Q: What surface of the target does the binder cover?

A: A mostly helical patch on a putative bacterial 4-hydroxy-4-methyl-2-oxoglutarate aldolase, where leucines and a valine lie among acidic and other polar side chains.

Q: The target sequence is: MELKELVERFRKLATASVSDAVDKVTGERGFMTHEMKPIFNCKIVGPAVTVKEVFALKNEGPKLALQAIDSAEEGSVLVISAENAKDYALFGGLMGTGAKVNGFEGAVLDGGVRDVNELKELNFPVFSRSIVPSTTLGRIVTVASNIPVACGGVMVHPGDIIVGDTDGVVVVPRAKAEEVLLKAEEIEETERKQTEDIKELKSIVKAVEKWARI

The starting design, a 67-residue minibinder, is: SKAEARYRRILAEFARQMPEEYAYIRRLFREEYGDNPDVMLFFYFLVAHLSPEGRSEIYKLVLEEMK

Folding the sequences together gives this model.
């Protein structure tokens, strides 16, 4: 299945359903920490572009992160790994402006974000562990891009499908993306049928009894 | 690239809307980077040096371009 079709179909699914599908297909956790929250209500779906940042006492700008944004495909999701850097803004209005012009879906940060009002004005989705005014300069440096990284407690490989909404973020392994998609669609269809039964029977208990017999 | 073309269109419109601020920032850029033709480098430099009014204008232009 082509990436464009995967993205289009995942966009129609709740992040919760996709998370359940990842559990069922892979047996491993795909959902990020509960701290990972969007700065405004949104839906993002796209292939991961990964950036690794570490604590260091160097005055370096985010050159590798900017290069990753510049070279990425449209519809990508920027994933910044930073060892749970809640007190430092890994992303702000400058990087947000560049990511927006490069056609990014949004960003997912293993740390803080700043310039929230500017990012809202740009309509650029960001998921982060925190909102803080601090900068990374002299505290955090970018050391790599396009490598596997940990973000929000989950390993993210370049090209993995990132799915996010108000409930949080889930990582779909690219190699399993079609299988996860089909499972998530099946989960949502089953839940649709269960909802119809509850409405028709006017009883959750009676509906559960019906499903247990079939 | 598509992104490079977008930067060029946004910058051209910003220069038309805010000609004095554009010229000032272009001069600052020339002082630091010379006649460097990298449009993306200039775009990031411009955004970093914008006044509040210039920043509001650049966000409007980005949103229009990305429609």
């Amino acid at each position: 299945m082509e990436l464009k079709e995967l993205v289009e179909r995942f966009r129609k699914l709740a992040t919760a359903s996709v998370s359940d599908a990842v559990d069922k297909v892979t047996g491993e956790r795909g959902f990020m920490t509960h701290e990972m929250k969007p700065i405004f209500n949104c839906k993002i779906v796209g292939p991961a572009v990964t950036v690794k940042e570490v604590f260091a006492l160097k005055n370096e700008g985010p050159k590798l992160a900017l290069q990753a944004i510049d070279s990425a495909e449209e519809g990508s999701v920027l994933v910044i790994s930073a060892e749970n850097a809640k007190d430092y803004a890994l992303f702000g209005g400058l990087m947000g402006t560049g990511a927006k012009v490069n056609g990014f879906e949004g960003a997912v940060l293993d740390g803080g974000v700043r310039d929230v009002n500017e990012l809202k004005e740009l309509n650029f989705p960001v998921f982060s562990r925190s909102i803080v005014p601090s900068t990374t300069l002299g505290r955090i440096v970018t050391v790599a891009s396009n490598i596997p990284v940990a973000c929000g407690g989950v390993m993210v490989h370049p090209g993995d499908i990132i799915v996010g909404d108000t409930d949080g973020v889930v990582v779909v392994p690219r190699a399993k993306a079609e299988e996860v998609l089909l499972k998530a669609e099946e989960i949502e269809e089953t839940e649709r049928k269960q909802t119809e039964d509850i409405k028709e029977l006017k009883s959750i208990v009676k509906a559960v009894e019906k499903w247990a017999r079939i | 690239s598509k992104a490079e073309a977008r930067y060029r269109r946004i910058l051209a419109e910003f220069a038309r809307q805010m000609p004095e601020e554009y010229a000032y920032i272009r001069r600052l850029f020339r002082e630091e980077y010379g006649d460097n033709p990298d449009v993306m480098l200039f775009f990031y430099f411009l955004v970093a040096h914008l006044s509040p009014e210039g920043r509001s204008e650049i966000y409007k232009l980005v949103l229009e371009e990305m429609k």

How do they meet?

A: Binder helix 1 lies against target Glu74, Val101 and Asn102. Helix 3 covers target Leu66, Asp70 and the stretch from Leu94 to Val101, while helix 4 reaches Lys100, Val101, Glu118, Glu121 and Leu122. All structures and binding outcomes here come from computation, not experiment.

Q: What does p.Lys2Arg + p.Met40Asn + p.Ala48Glu do to the binder?

A: Lys2 starts in a salt bridge with target Glu74, Met40 rests against target Asp70, and Ala48 only grazes target Leu94. The variant is predicted to bind better and becomes the best design so far. Arg2 keeps the bridge, Glu48 reaches Leu94, and Asn40 hydrogen-bonds to Asp70, as binder Tyr7 and Tyr44 now do too. Polar partners probably suit that carboxylate, though no single substitution can take the credit.

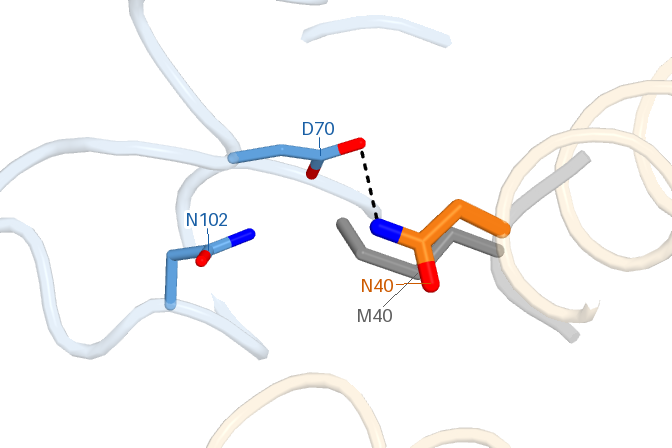
The p.Met40Asn site by target Asp70 and Asn102, with the old side chain gray, the new one orange and target residues blue. In every panel, a dashed line is a polar contact in that particular model; the text follows the consensus of the predictions, so the two can differ.

Q: And adding p.Arg2Tyr + p.Phe43Tyr + p.Val47Leu?

A: Arg2 pairs with target Glu74; on helix 3, Phe43 contacts target Thr97 and Val47 meets target Leu94. This set is expected to reduce affinity sharply. Tyr2 has no salt bridge, Tyr43 hydrogen-bonds to Thr97, and Leu47 stays on Leu94 while binder Tyr44 and Glu48 lose it. The larger leucine may crowd its neighbours away.

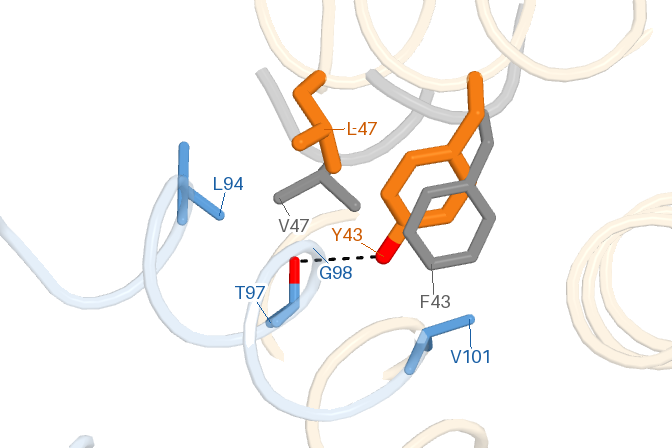
The p.Phe43Tyr + p.Val47Leu sites with target Leu94, Thr97, Gly98 and Val101.

Q: What about p.Tyr7Lys alone?

A: Tyr7, on helix 1, hydrogen-bonds to target Asp70 and Asn102 and leans on Val101. Lysine is expected to enhance affinity, so it joins the best design so far. It forms a salt bridge with Asp70 and still touches Val101. Binder Asn40 trades its hydrogen bond for simple contact, and Phe43 regains target Val101. Lysine seems to fit because its charged tip serves the acid and its carbon stem the valine.

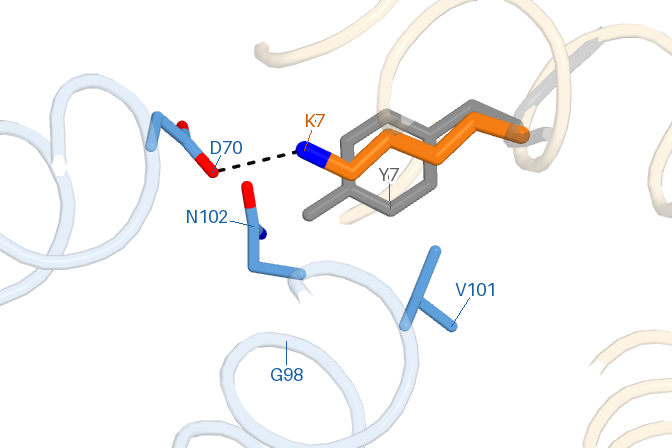
The p.Tyr7Lys substitution near target Asp70, Val101 and Asn102.

Q: How does p.Arg6Glu + p.Tyr59Pro + p.Leu63Met fare?

A: Arg6 bridges to target Glu74 and hydrogen-bonds to the Val101 backbone. On helix 4, Tyr59 hydrogen-bonds to target Glu118 and covers Glu121 and Leu122, the last shared with binder Leu63. The variant is predicted to bind worse and is dropped. Glu6 loses both polar links, Pro59 loses Glu118, and Met63 adds target Lys100. Charge reversal near an acid and proline in a helix are both plausible costs.

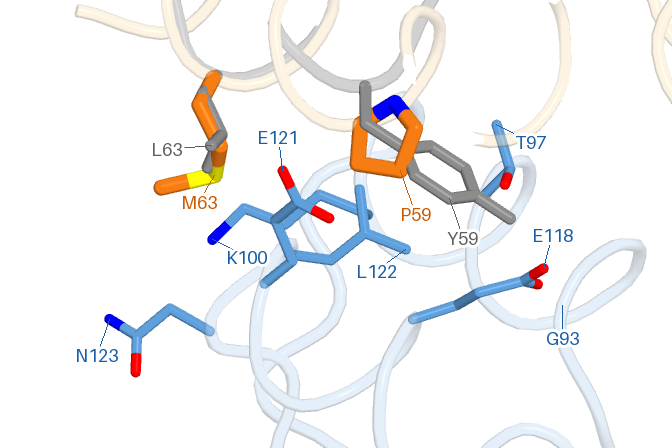
The p.Tyr59Pro + p.Leu63Met sites with target Lys100, Glu118, Glu121 and Leu122.

Q: What happens with p.Lys7Gly + p.Ile58Thr + p.Leu63Tyr?

A: Lys7 holds target Asp70 and Val101, Ile58 brushes target Thr97, and Leu63 sits on target Leu122. Predicted binding is far worse. Gly7 gives up the salt bridge, Thr58 makes no lasting contact, and Tyr63 shifts to target Asn123. Losing lysine probably matters, and glycine may also loosen helix 1.

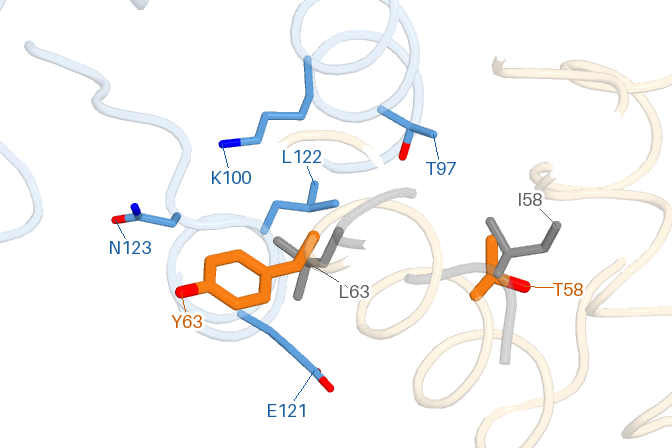
The p.Leu63Tyr + p.Ile58Thr sites with target Thr97, Leu122 and Asn123.

Q: And p.Asn40Asp + p.Tyr44Glu + p.Leu63Gln?

A: Asn40 touches target Asp70, and Leu63 target Leu122. Tyr44 spreads over target Leu66, Asp70, Leu94 and Gly98, hydrogen-bonding to the aspartate. Together these substitutions are expected to reduce affinity greatly. Glu44 retains only Leu66, and Asp40 puts a negative charge beside Asp70. Repulsion and the missing ring likely outweigh a new hydrogen bond from Gln63 to the backbone of target Glu121.

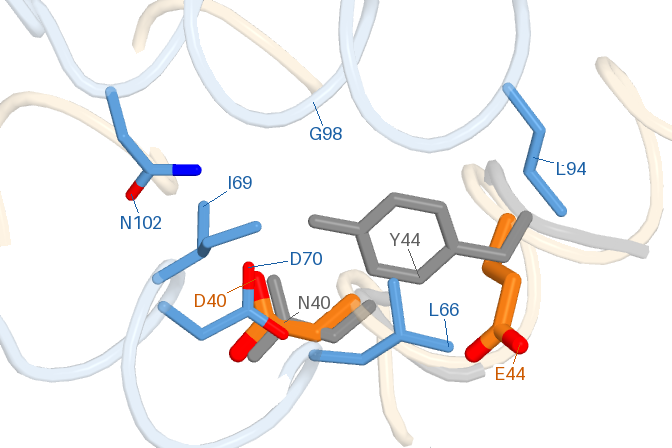
The p.Tyr44Glu + p.Asn40Asp sites with target Leu66, Asp70, Leu94 and Gly98.

Q: What comes of p.Ala3Val + p.Val47Ser + p.Arg55Trp?

A: Ala3 meets target Asn102, Val47 meets target Leu94, and Arg55 hardly reaches target Glu118. This variant is predicted to bind much worse. Val3 adds target Glu74 and Trp55 finds Leu94 and Thr97, but Ser47 leaves the interface, and binder Ile10, Asn40 and Phe43 lose contacts. A small polar serine is probably a poor partner for Leu94.

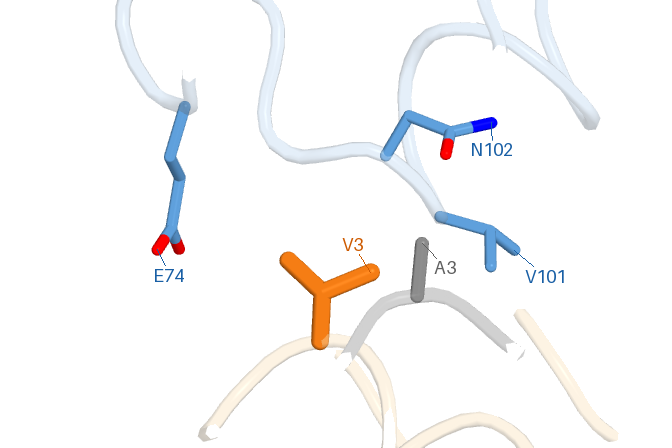
The p.Ala3Val substitution beside target Glu74, Val101 and Asn102.

Q: How about p.Arg2Leu?

A: Arg2, near the start of helix 1, forms a salt bridge with target Glu74. Predicted affinity is essentially unchanged, and arginine stays. Leucine scarcely reaches Glu74, so this bridge looks dispensable, perhaps because binder Arg6 pairs with the same acid.

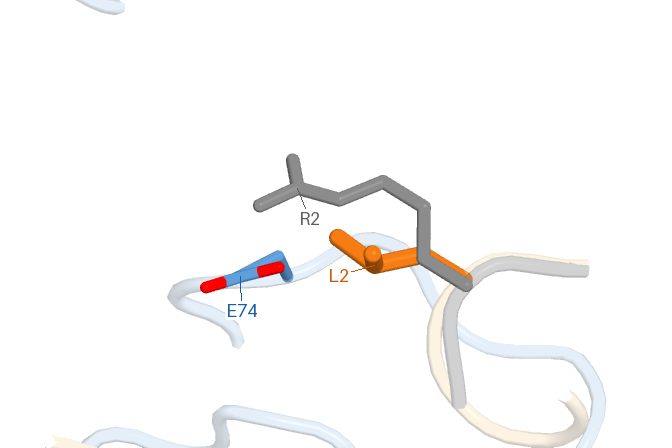
The p.Arg2Leu substitution beside target Glu74.

Q: What does p.Lys7Arg + p.Asn40Ser + p.Ser56Asn do?

A: Lys7 and Asn40 share target Asp70, with the lysine also on Val101, while Ser56 skims target Glu121. The combination is expected to reduce affinity. Arg7 preserves the salt bridge but loses Val101, Ser40 largely withdraws from Asp70, and Asn56 remains marginal. Positive charge alone may be insufficient at position 7, although the other substitutions could be responsible.

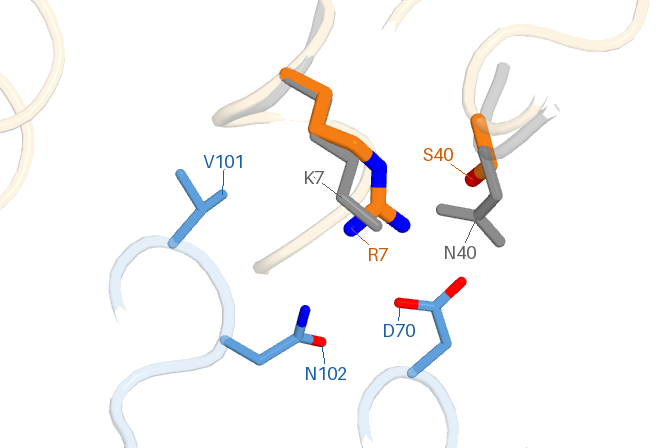
The p.Lys7Arg + p.Asn40Ser sites with target Asp70, Val101 and Asn102.

Q: And p.Tyr44Gln by itself?

A: Tyr44 extends from helix 3 to target Leu66, Asp70, Leu94 and Gly98. With glutamine, the design is predicted to bind worse. Of those partners only Leu66 remains, and binder Ile10 and Val62 slip off target Val101. Glutamine can form hydrogen bonds, but apparently cannot replace a broad ring that spans the leucines and presents a hydroxyl to Asp70.

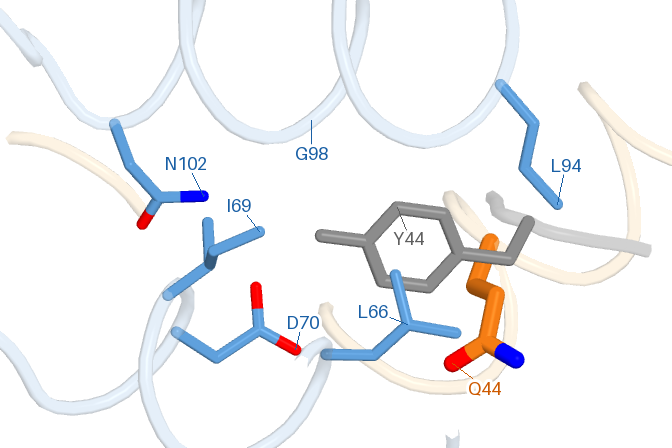
The p.Tyr44Gln substitution among target Leu66, Asp70, Leu94 and Gly98.

Q: What about p.Tyr59Phe?

A: Tyr59 lies across target Glu118, Glu121 and Leu122, with a hydrogen bond to Glu118. The variant is predicted to bind about equally well and is not adopted. Phenylalanine covers the same residues without that bond, while binder Arg55 gains a salt bridge to Glu118. Either the hydroxyl contributes little or the new bridge compensates.

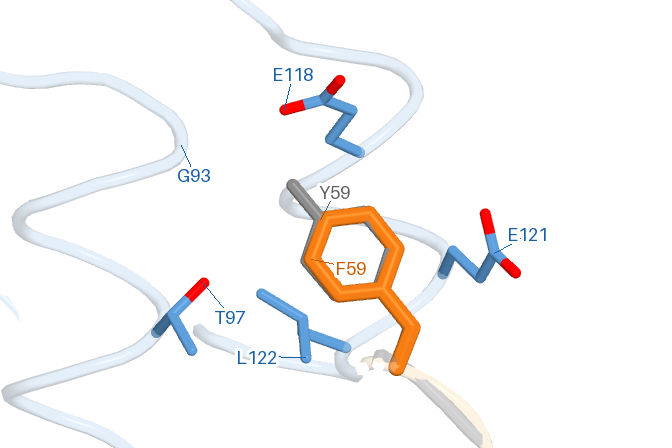
The p.Tyr59Phe substitution against target Glu118, Glu121 and Leu122.

Q: How does p.Val47Arg + p.Tyr59His + p.Met66Val compare?

A: Val47 contacts target Leu94, Tyr59 the patch around target Glu118, and Met66 target Lys100 and Val101. It is predicted to bind far worse than the best design so far. Arg47 hydrogen-bonds to the Leu94 backbone and His59 to Glu118, but His59 loses Glu121 and Val66 loses Val101. Binder Tyr44 also loses its hydrogen bond to target Asp70. The added polar link seemingly cannot offset a poorer overall fit.

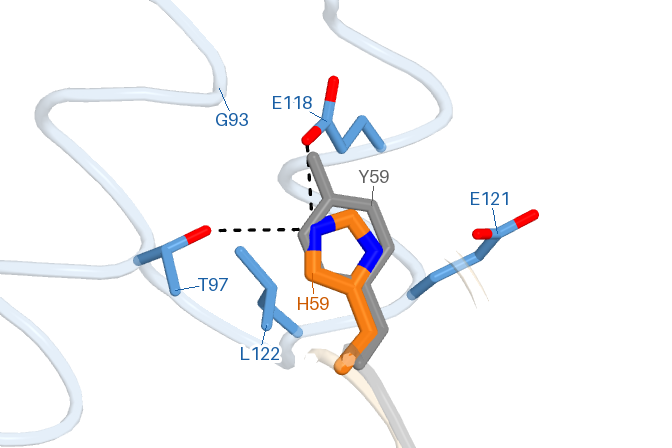
The p.Tyr59His substitution near target Glu118, Glu121 and Leu122.

Q: And p.Arg2Met + p.Glu48Asp + p.Tyr59Trp?

A: Arg2 pairs with target Glu74, Glu48 lies against target Leu94, and Tyr59 hydrogen-bonds to target Glu118. These changes are expected to reduce affinity. Met2 and Asp48 fall almost out of contact, and Trp59 covers the same patch without the hydrogen bond. Since position 2 tolerates leucine, the shorter aspartate or bulkier tryptophan is the likelier cause.

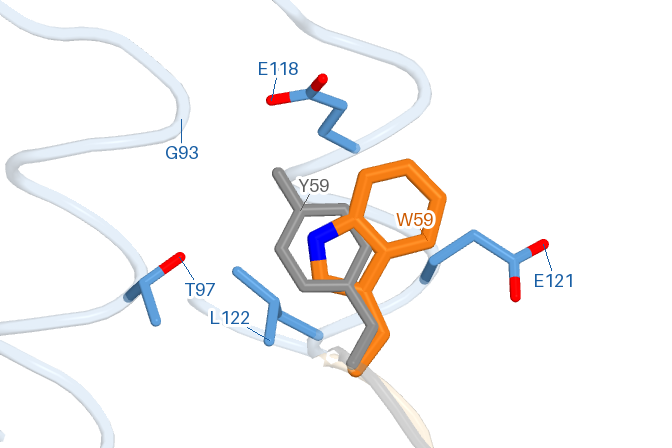
The p.Tyr59Trp substitution facing target Glu118, Glu121 and Leu122.

Q: What happens with p.Ala5Glu + p.Glu57Arg + p.Lys67Arg?

A: Ala5 in helix 1, Glu57 in helix 4 and the terminal Lys67 have no persistent target partners. Expected affinity stays about level, and the variant is set aside. The new residues also stay clear of the target, which probably explains it.

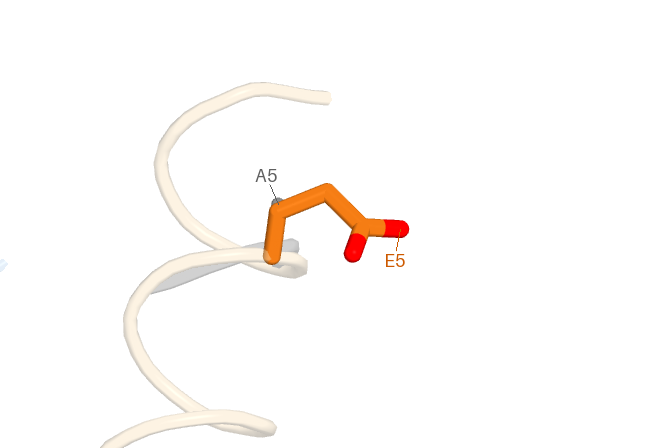
The p.Ala5Glu substitution, with no target residue near enough to draw.

Q: What about p.Lys7Ala?

A: Lys7 links to target Asp70 by charge and rests along Val101. Alanine is expected to reduce affinity. The bridge disappears, Val101 is almost out of reach, and binder Ile10 and Asn40 lose their contacts. Because alanine suits helices, this points to the missing lysine side chain as the cause.

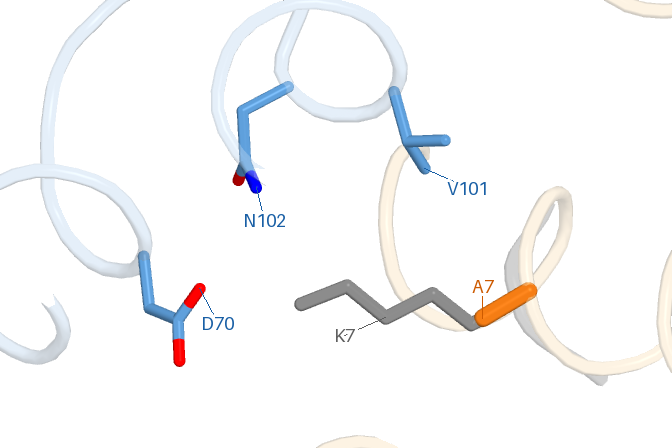
The p.Lys7Ala substitution near target Asp70, Val101 and Asn102.

Q: And p.Ala3Leu + p.Asn40His + p.Leu63Phe?

A: The old residues touch target Asn102, Asp70 and Leu122, respectively. The variant is predicted to bind about the same and is not carried forward. Leu3 adds target Asp70 and Val101, His40 keeps only a glancing contact with Asp70, and Phe63 moves to target Asn123. Gains and losses may cancel, or these positions may simply be tolerant.

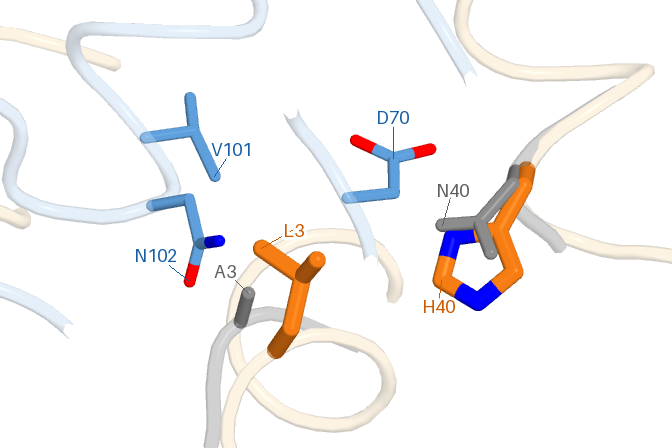
The p.Ala3Leu + p.Asn40His sites with target Asp70, Val101 and Asn102.

Q: Which design comes out best overall?

A: The one carrying p.Lys2Arg + p.Tyr7Lys + p.Met40Asn + p.Ala48Glu, which is predicted to bind far better than the start, with a confidently modelled interface.

Its sequence is: SRAEARKRRILAEFARQMPEEYAYIRRLFREEYGDNPDVNLFFYFLVEHLSPEGRSEIYKLVLEEMK

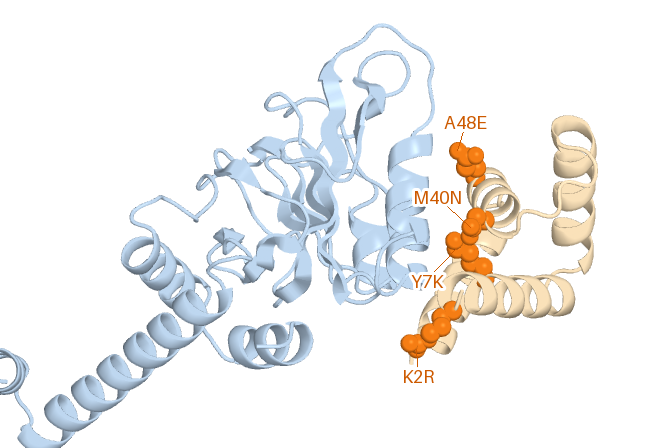
The whole final complex, with the target pale blue, the binder pale orange and side chains that differ from the start as orange spheres.

Q: What does this target want from a binder?

A: The predictions favor side chains that satisfy target Asp70 while covering the nonpolar surface nearby. Single substitutions give the clearest evidence: lysine at binder position 7, serving Asp70 and Val101, and tyrosine at 44, spanning Leu66, Asp70, Leu94 and Gly98.

Less certainly, since they are changed in groups, the predictions favor binder Arg6 for target Glu74, a neutral polar residue at 40, Phe43 for target Thr97 and Val101, compact Val47 and the longer Glu48 for target Leu94, and Met66 for target Lys100 and Val101. Tyrosine or phenylalanine serves at 59. Binder Ile10 and Val62 complete the cover of Val101 but are never varied, while position 2 can spare its salt bridge.

The predictions argue against shrinking binder position 7 or removing the ring at 44. More tentatively, they disfavor acids facing target Asp70 or Glu74, bulkier or polar residues at 47, and glycine or proline in the contacting helices.